# Designing a minibinder against an Actinomycetes ankyrin

The starting design is a three-helix minibinder of 69 residues, set against an ankyrin from Actinomycetes. All structures and binding outcomes here are computed predictions, and none is measured in an experiment.

Target sequence: MLADAYEIHLTVLPSPLLAGVVAGCGWKYTRIVLDRGDCPDQPMLTLGARGSLPAARSVASDAAARLASSGLTVTRVKIEGSPEHPAVDGGYFEHHVKLLLAGAPDAVREVAVRHGAHVSRNARRTFPDGRSHRFVTQRCYDVARAEAARRLAALLADLSAFEIVEVEEEFVVVDSNPAVDAGWLS

Starting binder: GIEELIEELRELADRAEEIYDENGDEMSEEQRDQYENMINIAYDALREEGVSAETYKFLIRFIKDVLNQ

The predicted pose of the binder on its target:
Amino acid sequence: MLADAYEIHLTVLPSPLLAGVVAGCGWKYTRIVLDRGDCPDQPMLTLGARGSLPAARSVASDAAARLASSGLTVTRVKIEGSPEHPAVDGGYFEHHVKLLLAGAPDAVREVAVRHGAHVSRNARRTFPDGRSHRFVTQRCYDVARAEAARRLAALLADLSAFEIVEVEEEFVVVDSNPAVDAGWLS
Amino acid sequence: GIEELIEELRELADRAEEIYDENGDEMSEEQRDQYENMINIAYDALREEGVSAETYKFLIRFIKDVLNQ
Repeated sequence: MLADAYEIHLTVLPSPLLAGVVAGCGWKYTRIVLDRGDCPDQPMLTLGARGSLPAARSVASDAAARLASSGLTVTRVKIEGSPEHPAVDGGYFEHHVKLLLAGAPDAVREVAVRHGAHVSRNARRTFPDGRSHRFVTQRCYDVARAEAARRLAALLADLSAFEIVEVEEEFVVVDSNPAVDAGWLS
Repeated sequence: GIEELIEELRELADRAEEIYDENGDEMSEEQRDQYENMINIAYDALREEGVSAETYKFLIRFIKDVLNQ
């Protein structure tokens, strides 16, 4: 029996309360900046849940309620499992490729568009040598895992000229508001 | 006053970032995650308008606790 491990992402609106709430929670905090779109500044909290999908949904619901009771506005809840996760209605494969880039991401963006992917960055900062992390997120809807893996391989091949730091494969089981990414590319 | 708290938080965040920049290669992944999280939280508070004095005091204590471990 595979022990299910889920990753939960909660996106919130920026707020002067956010730093204090997050520090008290002990959850991983990331501020994602999309290249463009209506909501480019996306504070995100990450926590894990082990067990069943209903248990993960309960953990996510409790986390969202805790943030809301603290005065934050939760705009999106995502629950991600392994790429081996059984198919669910509305689920999709999601791949994250972390790159270390010097300079502008124009060439990466061109590759990403060809592969159904989008570029973002961590808002944190540029390294002292002028390089920064960029994230390429590929989503694969309505396909089997083998096809999603083929699409990832094709994306990685076209990204091979860049320094790839990390590759993650996930299956998104719950996504409460995919419109938050609207207008990200093009 | 609140300006003094902001300056103290900034000094602590800068110190945390310096430690991370100098020693991060020698840190465990867990330690790197802890430092990145602490640094991100502190700078977001410094960037955001309307943060309360109570929040600044809490963050100052939070960072000091991490740096003194």

The binder's second helix lies across a target helix and strand. Its I41 rests on target A19, V22, A23 and Y29, and its N37 hydrogen-bonds to the backbone of target W27 and Y29. Binder D44 also hydrogen-bonds to that tyrosine and, like binder E48, forms a salt bridge with target R31.

The binder's third helix brings F58, L59 and F62 against the target helix. In the preceding loop, binder V51 meets target P16, while in the first helix, binder D21 pairs with target R125. Each round changes the binder, starting from the best design so far.

## Round 1: V51A

Is predicted binding tighter or looser after V51A?

Result: Looser. The loop valine rests on target P16, whereas alanine makes no lasting contact, probably because it is too short. Binder E48 also loses touch with target S15, although binder N37 gains contact with target V22. The valine stays.

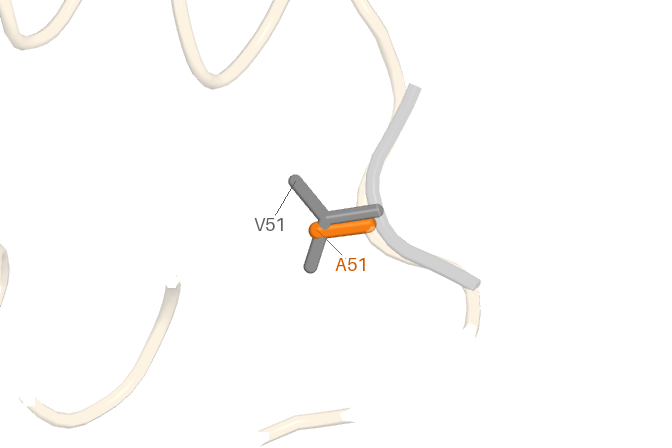
V51A, with the old binder overlaid on the new pose, the old side chain gray and the new one orange; target residues, blue in these close-ups, are too distant to appear here. The close-ups each come from a single predicted structure, whose polar contacts are dashed; the text goes by what most predictions agree on, which may be fewer bonds.

## Round 2: V51L

Is predicted binding gained or reduced with V51L?

Result: Reduced. No reliable pose emerges, so the leucine's contacts are unknown. With alanine also faring worse, the spot beside target P16 may need a side chain of about valine's size and shape. The change is dropped.

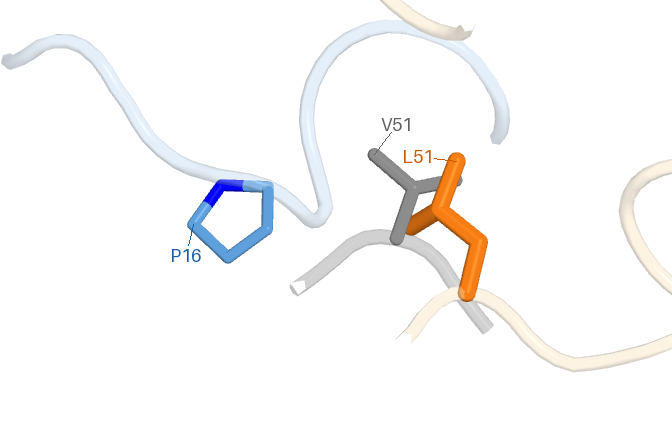
V51L beside target P16.

## Round 3: R47Y

Would you expect R47Y to loosen the binder's hold?

Result: No, it tightens the predicted hold. The original arginine, in the second helix, puts a positive charge near target R31. Tyrosine lies against R31 instead, plausibly replacing repulsion with a favorable contact between ring and arginine. Although binder N40 stops leaning on target Y29, this becomes the best design so far.

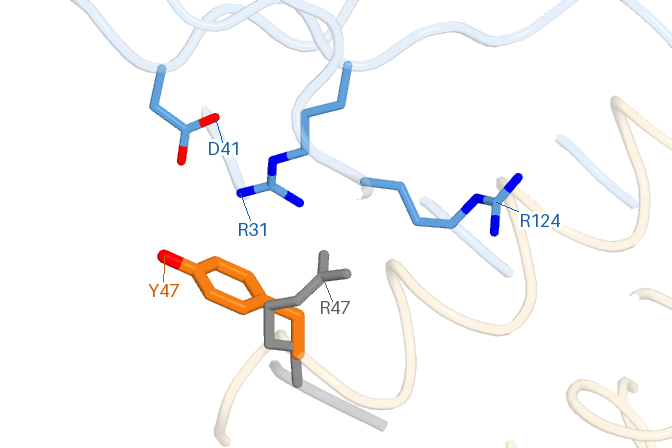
R47Y with target R31, D41 and R124.

## Round 4: I41Y, Y47N and G50A

Are I41Y, Y47N and G50A together bad news for predicted binding?

Result: Yes, very bad news. The complex cannot be placed with confidence, so any explanation is tentative. Tyrosine may be too bulky for the hydrophobic patch that binder I41 covers. Asparagine removes the ring that meets target R31, and alanine may restrict the loop where glycine grazes target P16. The blame cannot be divided, and all three are discarded.

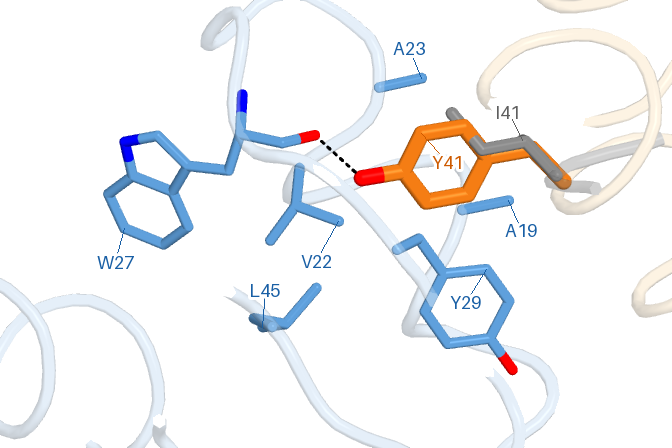
I41Y among target A19, V22, A23, W27, Y29 and L45.

## Round 5: N23K

Does the model give tighter or looser binding after N23K?

Result: Looser. Neither asparagine nor lysine at this first-helix position keeps any contact with the target, so the contacts do not explain the loss. N23 stays.

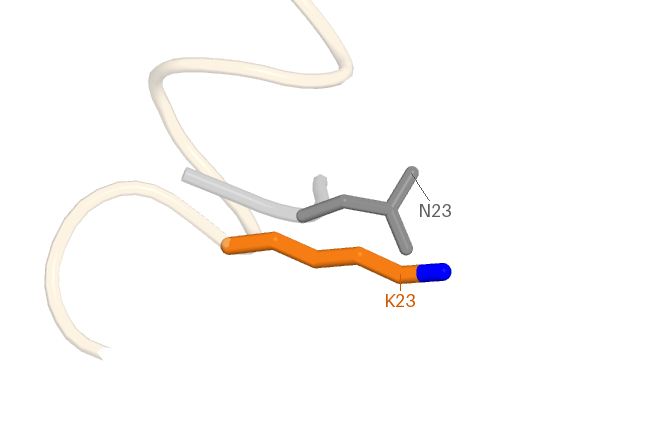
N23K, with no target residue near enough to show.

## Round 6: E49R

Is computed binding gained or reduced with E49R?

Result: Reduced. Both glutamate and arginine only brush target P16 from the binder's loop. The charge reverses, but no altered contact accounts for the outcome. The change is dropped.

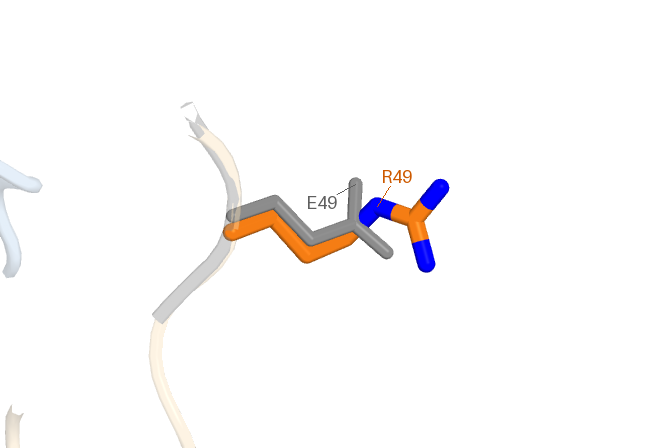
E49R, with no target residue in range.

## Round 7: D21N and E49P

Would you expect D21N and E49P to loosen the hold on the target?

Result: No, the modelled hold tightens. In the best design so far, binder D21 no longer keeps its starting salt bridge or any other stable contact, and asparagine there just reaches target F127 and P128. Proline at 49 skims target P16 as glutamate does, and might stiffen the loop. Such faint contacts explain little, and neither change can take the credit alone. Both are carried forward.

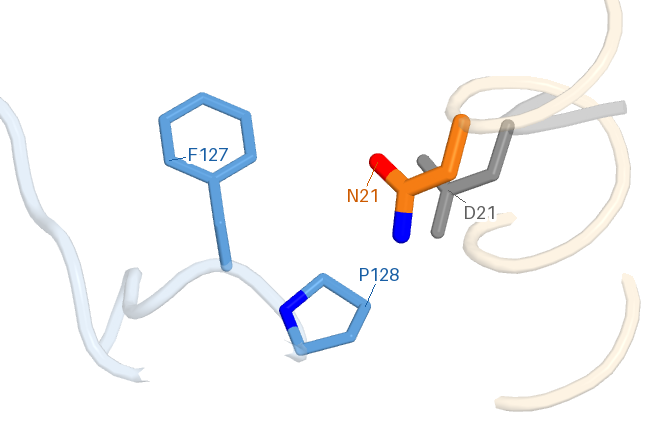
D21N near target F127 and P128.

## Round 8: E36D, D44Y and P49A

Do E36D, D44Y and P49A spell bad news for predicted binding?

Result: Yes, it weakens. Binder D36 forms a salt bridge with target R125, which the glutamate only grazes, and alanine at 49 keeps a light touch on target P16.

Tyrosine at 44 hydrogen-bonds to the backbone of target S15 and lies against target L18 and Y29, but gives up the aspartate's salt bridge to R31 and hydrogen bond to Y29. Binder N40 loses a hydrogen bond to the Y29 backbone, and binder E48 ends up near the like-charged target D41. Losing the aspartate is a plausible cause, though it is not tested alone. None of the changes is kept.

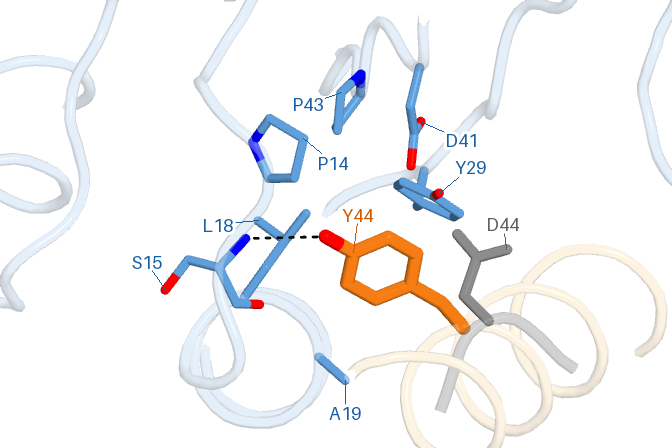
D44Y with target S15, L18, Y29 and their neighbors.

## Round 9: E17N, N40Q and F62K

Is binding predicted to be tighter or looser after E17N, N40Q and F62K?

Result: Tighter. In the first helix, N17 trades glutamate's salt bridge with target R125 for hydrogen bonds to R125 and T126, including the T126 backbone. Binder Y20 now rests on R125, and binder N21 hydrogen-bonds to it.

The longer Q40 leaves the backbone of target Y29 to hydrogen-bond with target N122 and lie against R124. Lysine at 62 retains little of phenylalanine's contact with target A23. A broader grip on the target's R124–T126 loop may explain the gain, but the contributions cannot be separated. All three changes join the best design so far.

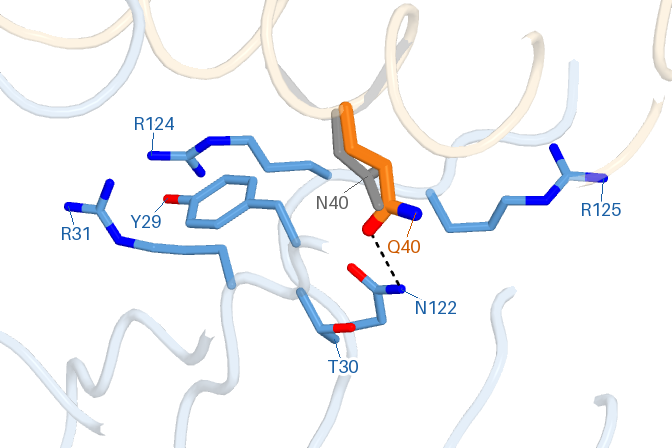
N40Q with target Y29, R31, N122, R124 and nearby residues.

## Round 10: E11A, Y20L and E30S

Is predicted binding gained or reduced with E11A, Y20L and E30S?

Result: Neither; it is about the same. Leucine at binder position 20 rests on target R125 as tyrosine does, suggesting that the ring is dispensable. Binder positions 11 and 30 make no lasting contact before or after. The changes are not adopted.

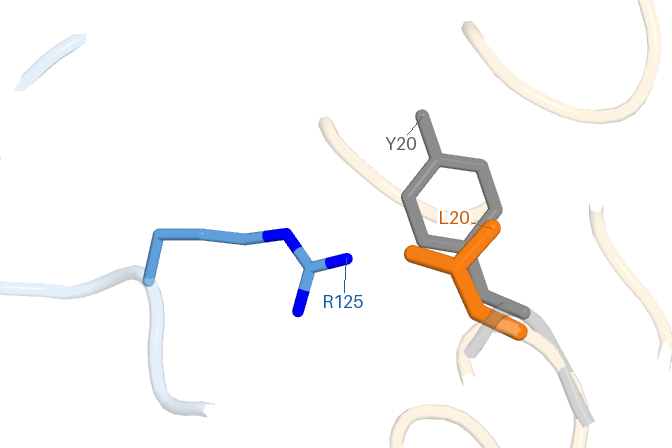
Y20L against target R125.

## Round 11: E4D and E30S

Would you expect E4D and E30S to loosen the hold?

Result: No, the predicted hold is essentially unchanged. One change shortens an acid in the first helix and the other removes one from the second, but neither position engages the target. Both glutamates stay.

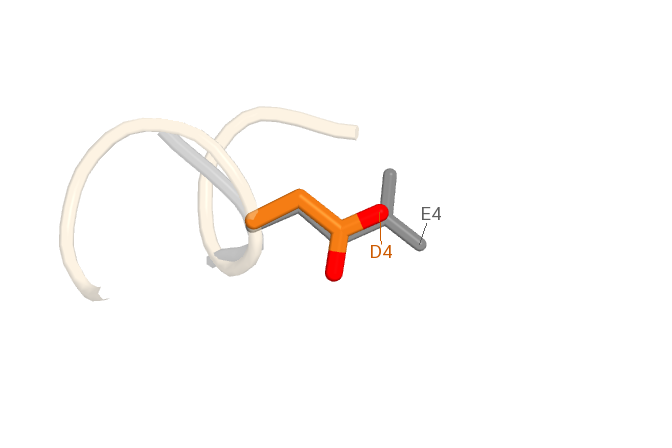
E4D, with no target residue close enough to draw.

## Round 12: N21S and V51S

Are N21S and V51S bad news for modelled binding?

Result: Yes, it weakens. Serine at 21 touches target P128 but loses asparagine's hydrogen bond to target R125. Serine at 51 only grazes target P16, and binder E48 loses its contact with S15 and P16. This echoes V51A and fits a need for valine's bulk, although either change could contribute. Both are dropped.

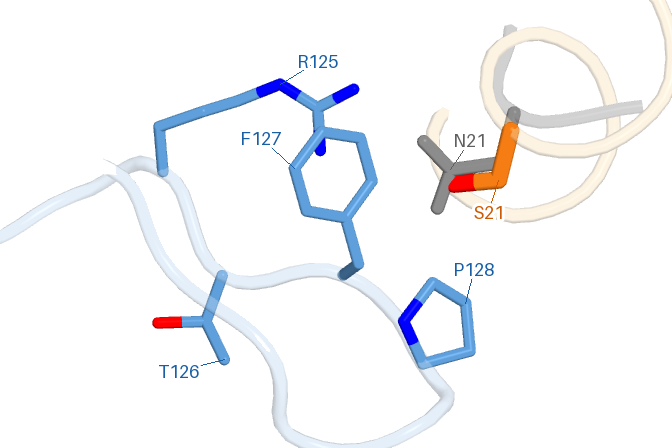
N21S beside target R125, T126, F127 and P128.

## Round 13: E18R and Y20L

Is computed binding tighter or looser after E18R and Y20L?

Result: Neither, really. Leucine again takes tyrosine's place against target R125, and binder position 18 has no regular contact with either charge. The best design so far keeps E18 and Y20.

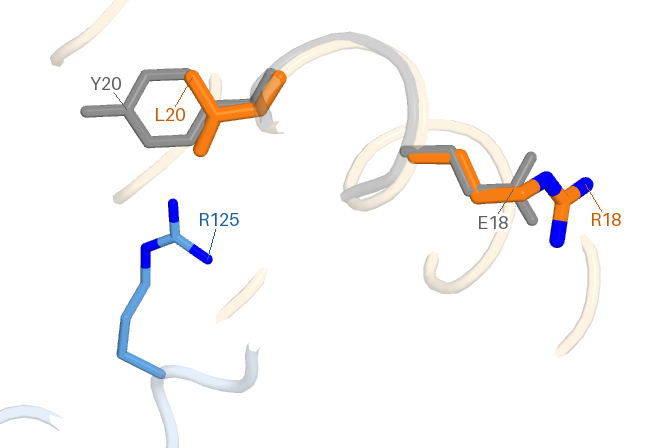
Y20L and E18R, with target R125.

## Round 14: N68A

Is predicted binding gained or reduced with N68A?

Result: Neither; it hardly moves. At this end of the third helix, neither residue engages the target, which probably explains the indifference. N68 stays.

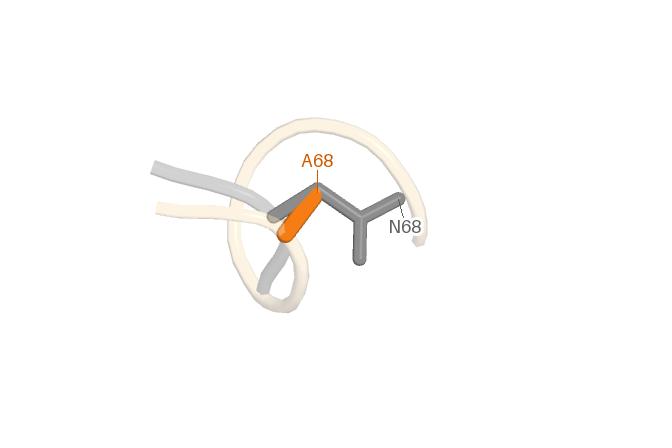
N68A, with no target residue within reach.

## Round 15: R15E and E29A

Would you expect R15E and E29A to loosen the binder's grip?

Result: No, the modelled grip is much the same. These changes reverse a charge in the first helix and remove one from the second, at positions with no persistent target contact either way. Neither is adopted.

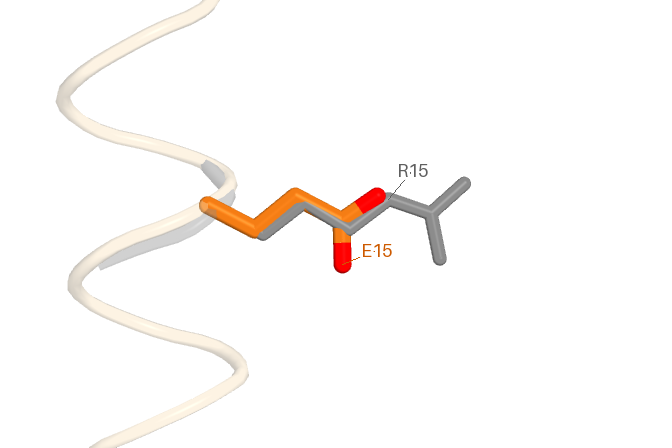
R15E, with no target residue nearby to show.

## Round 16: D44Y, T55N and F58M

Are D44Y, T55N and F58M bad news for predicted binding?

Result: Yes, it weakens sharply. Tyrosine at 44 again reaches the backbone of target S15, and lies against L18, Y29 and P43. It forfeits the aspartate's hydrogen bond to Y29 and its salt bridges, which now involve both target R31 and R124.

In the third helix, methionine keeps only target G20 from the G20, A23 and G24 surface that F58 covers. Position 55 remains a light contact with G20, now also brushing P16. The pose shifts, and binder N17 loses its hydrogen bonds to target R125 and T126. Weakening two anchors at once could explain the large drop, but no single change is isolated. All are discarded.

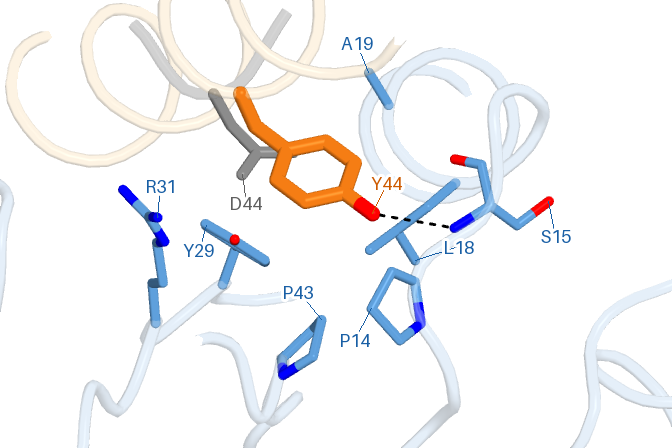
D44Y with target S15, L18, Y29, R31, P43 and their neighbors.

## The best design

The best design overall comes from round 9 and carries E17N, D21N, N40Q, R47Y, E49P and F62K. It is predicted to bind far better than the start, and its interface is modelled with confidence.

Final binder: GIEELIEELRELADRANEIYNENGDEMSEEQRDQYENMIQIAYDALYEPGVSAETYKFLIRKIKDVLNQ

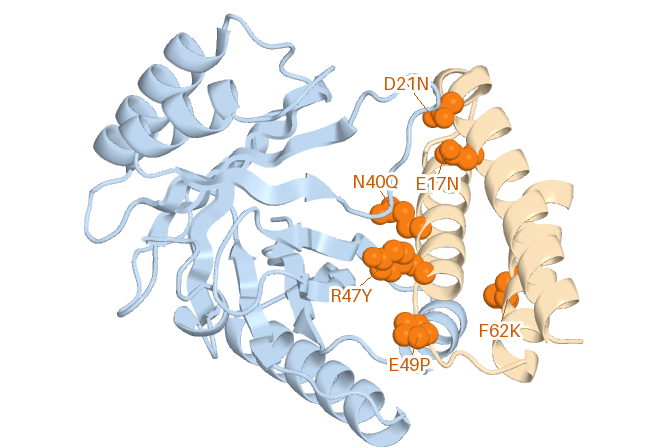
The final complex, with the target pale blue, the binder pale orange and the side chains that differ from the start as orange spheres.

## What this target wants

The predictions favor hydrophobic cover for the target helix: binder I41 on A19, V22, A23 and neighboring Y29, binder F58 over G20, A23 and G24, and binder L59 on A19. Beside target P16, they prefer valine at binder position 51 to alanine or leucine.

Around target R31 and R124, they favor acids and an uncharged ring. Binder D44 pairs with both arginines, binder E48 pairs with R31, and binder Y47 finally settles against R124.

Neutral amides supply much of the hydrogen bonding in the favored design. Binder N37 holds the backbone of target W27 and Y29, binder Q40 reaches target N122, and binder N17 and N21 engage target R125, with N17 also holding T126. Tyrosine or leucine serves at binder position 20. The design also has proline at 49 and lysine at 62, though their separate worth is unknown.

The predictions argue against arginine at binder positions 47 and 49, and against lysine at 23. Tyrosine at 41 or 44, methionine at 58 and serine at 21 or 51 also look best avoided, with the caution that each appears only alongside other changes.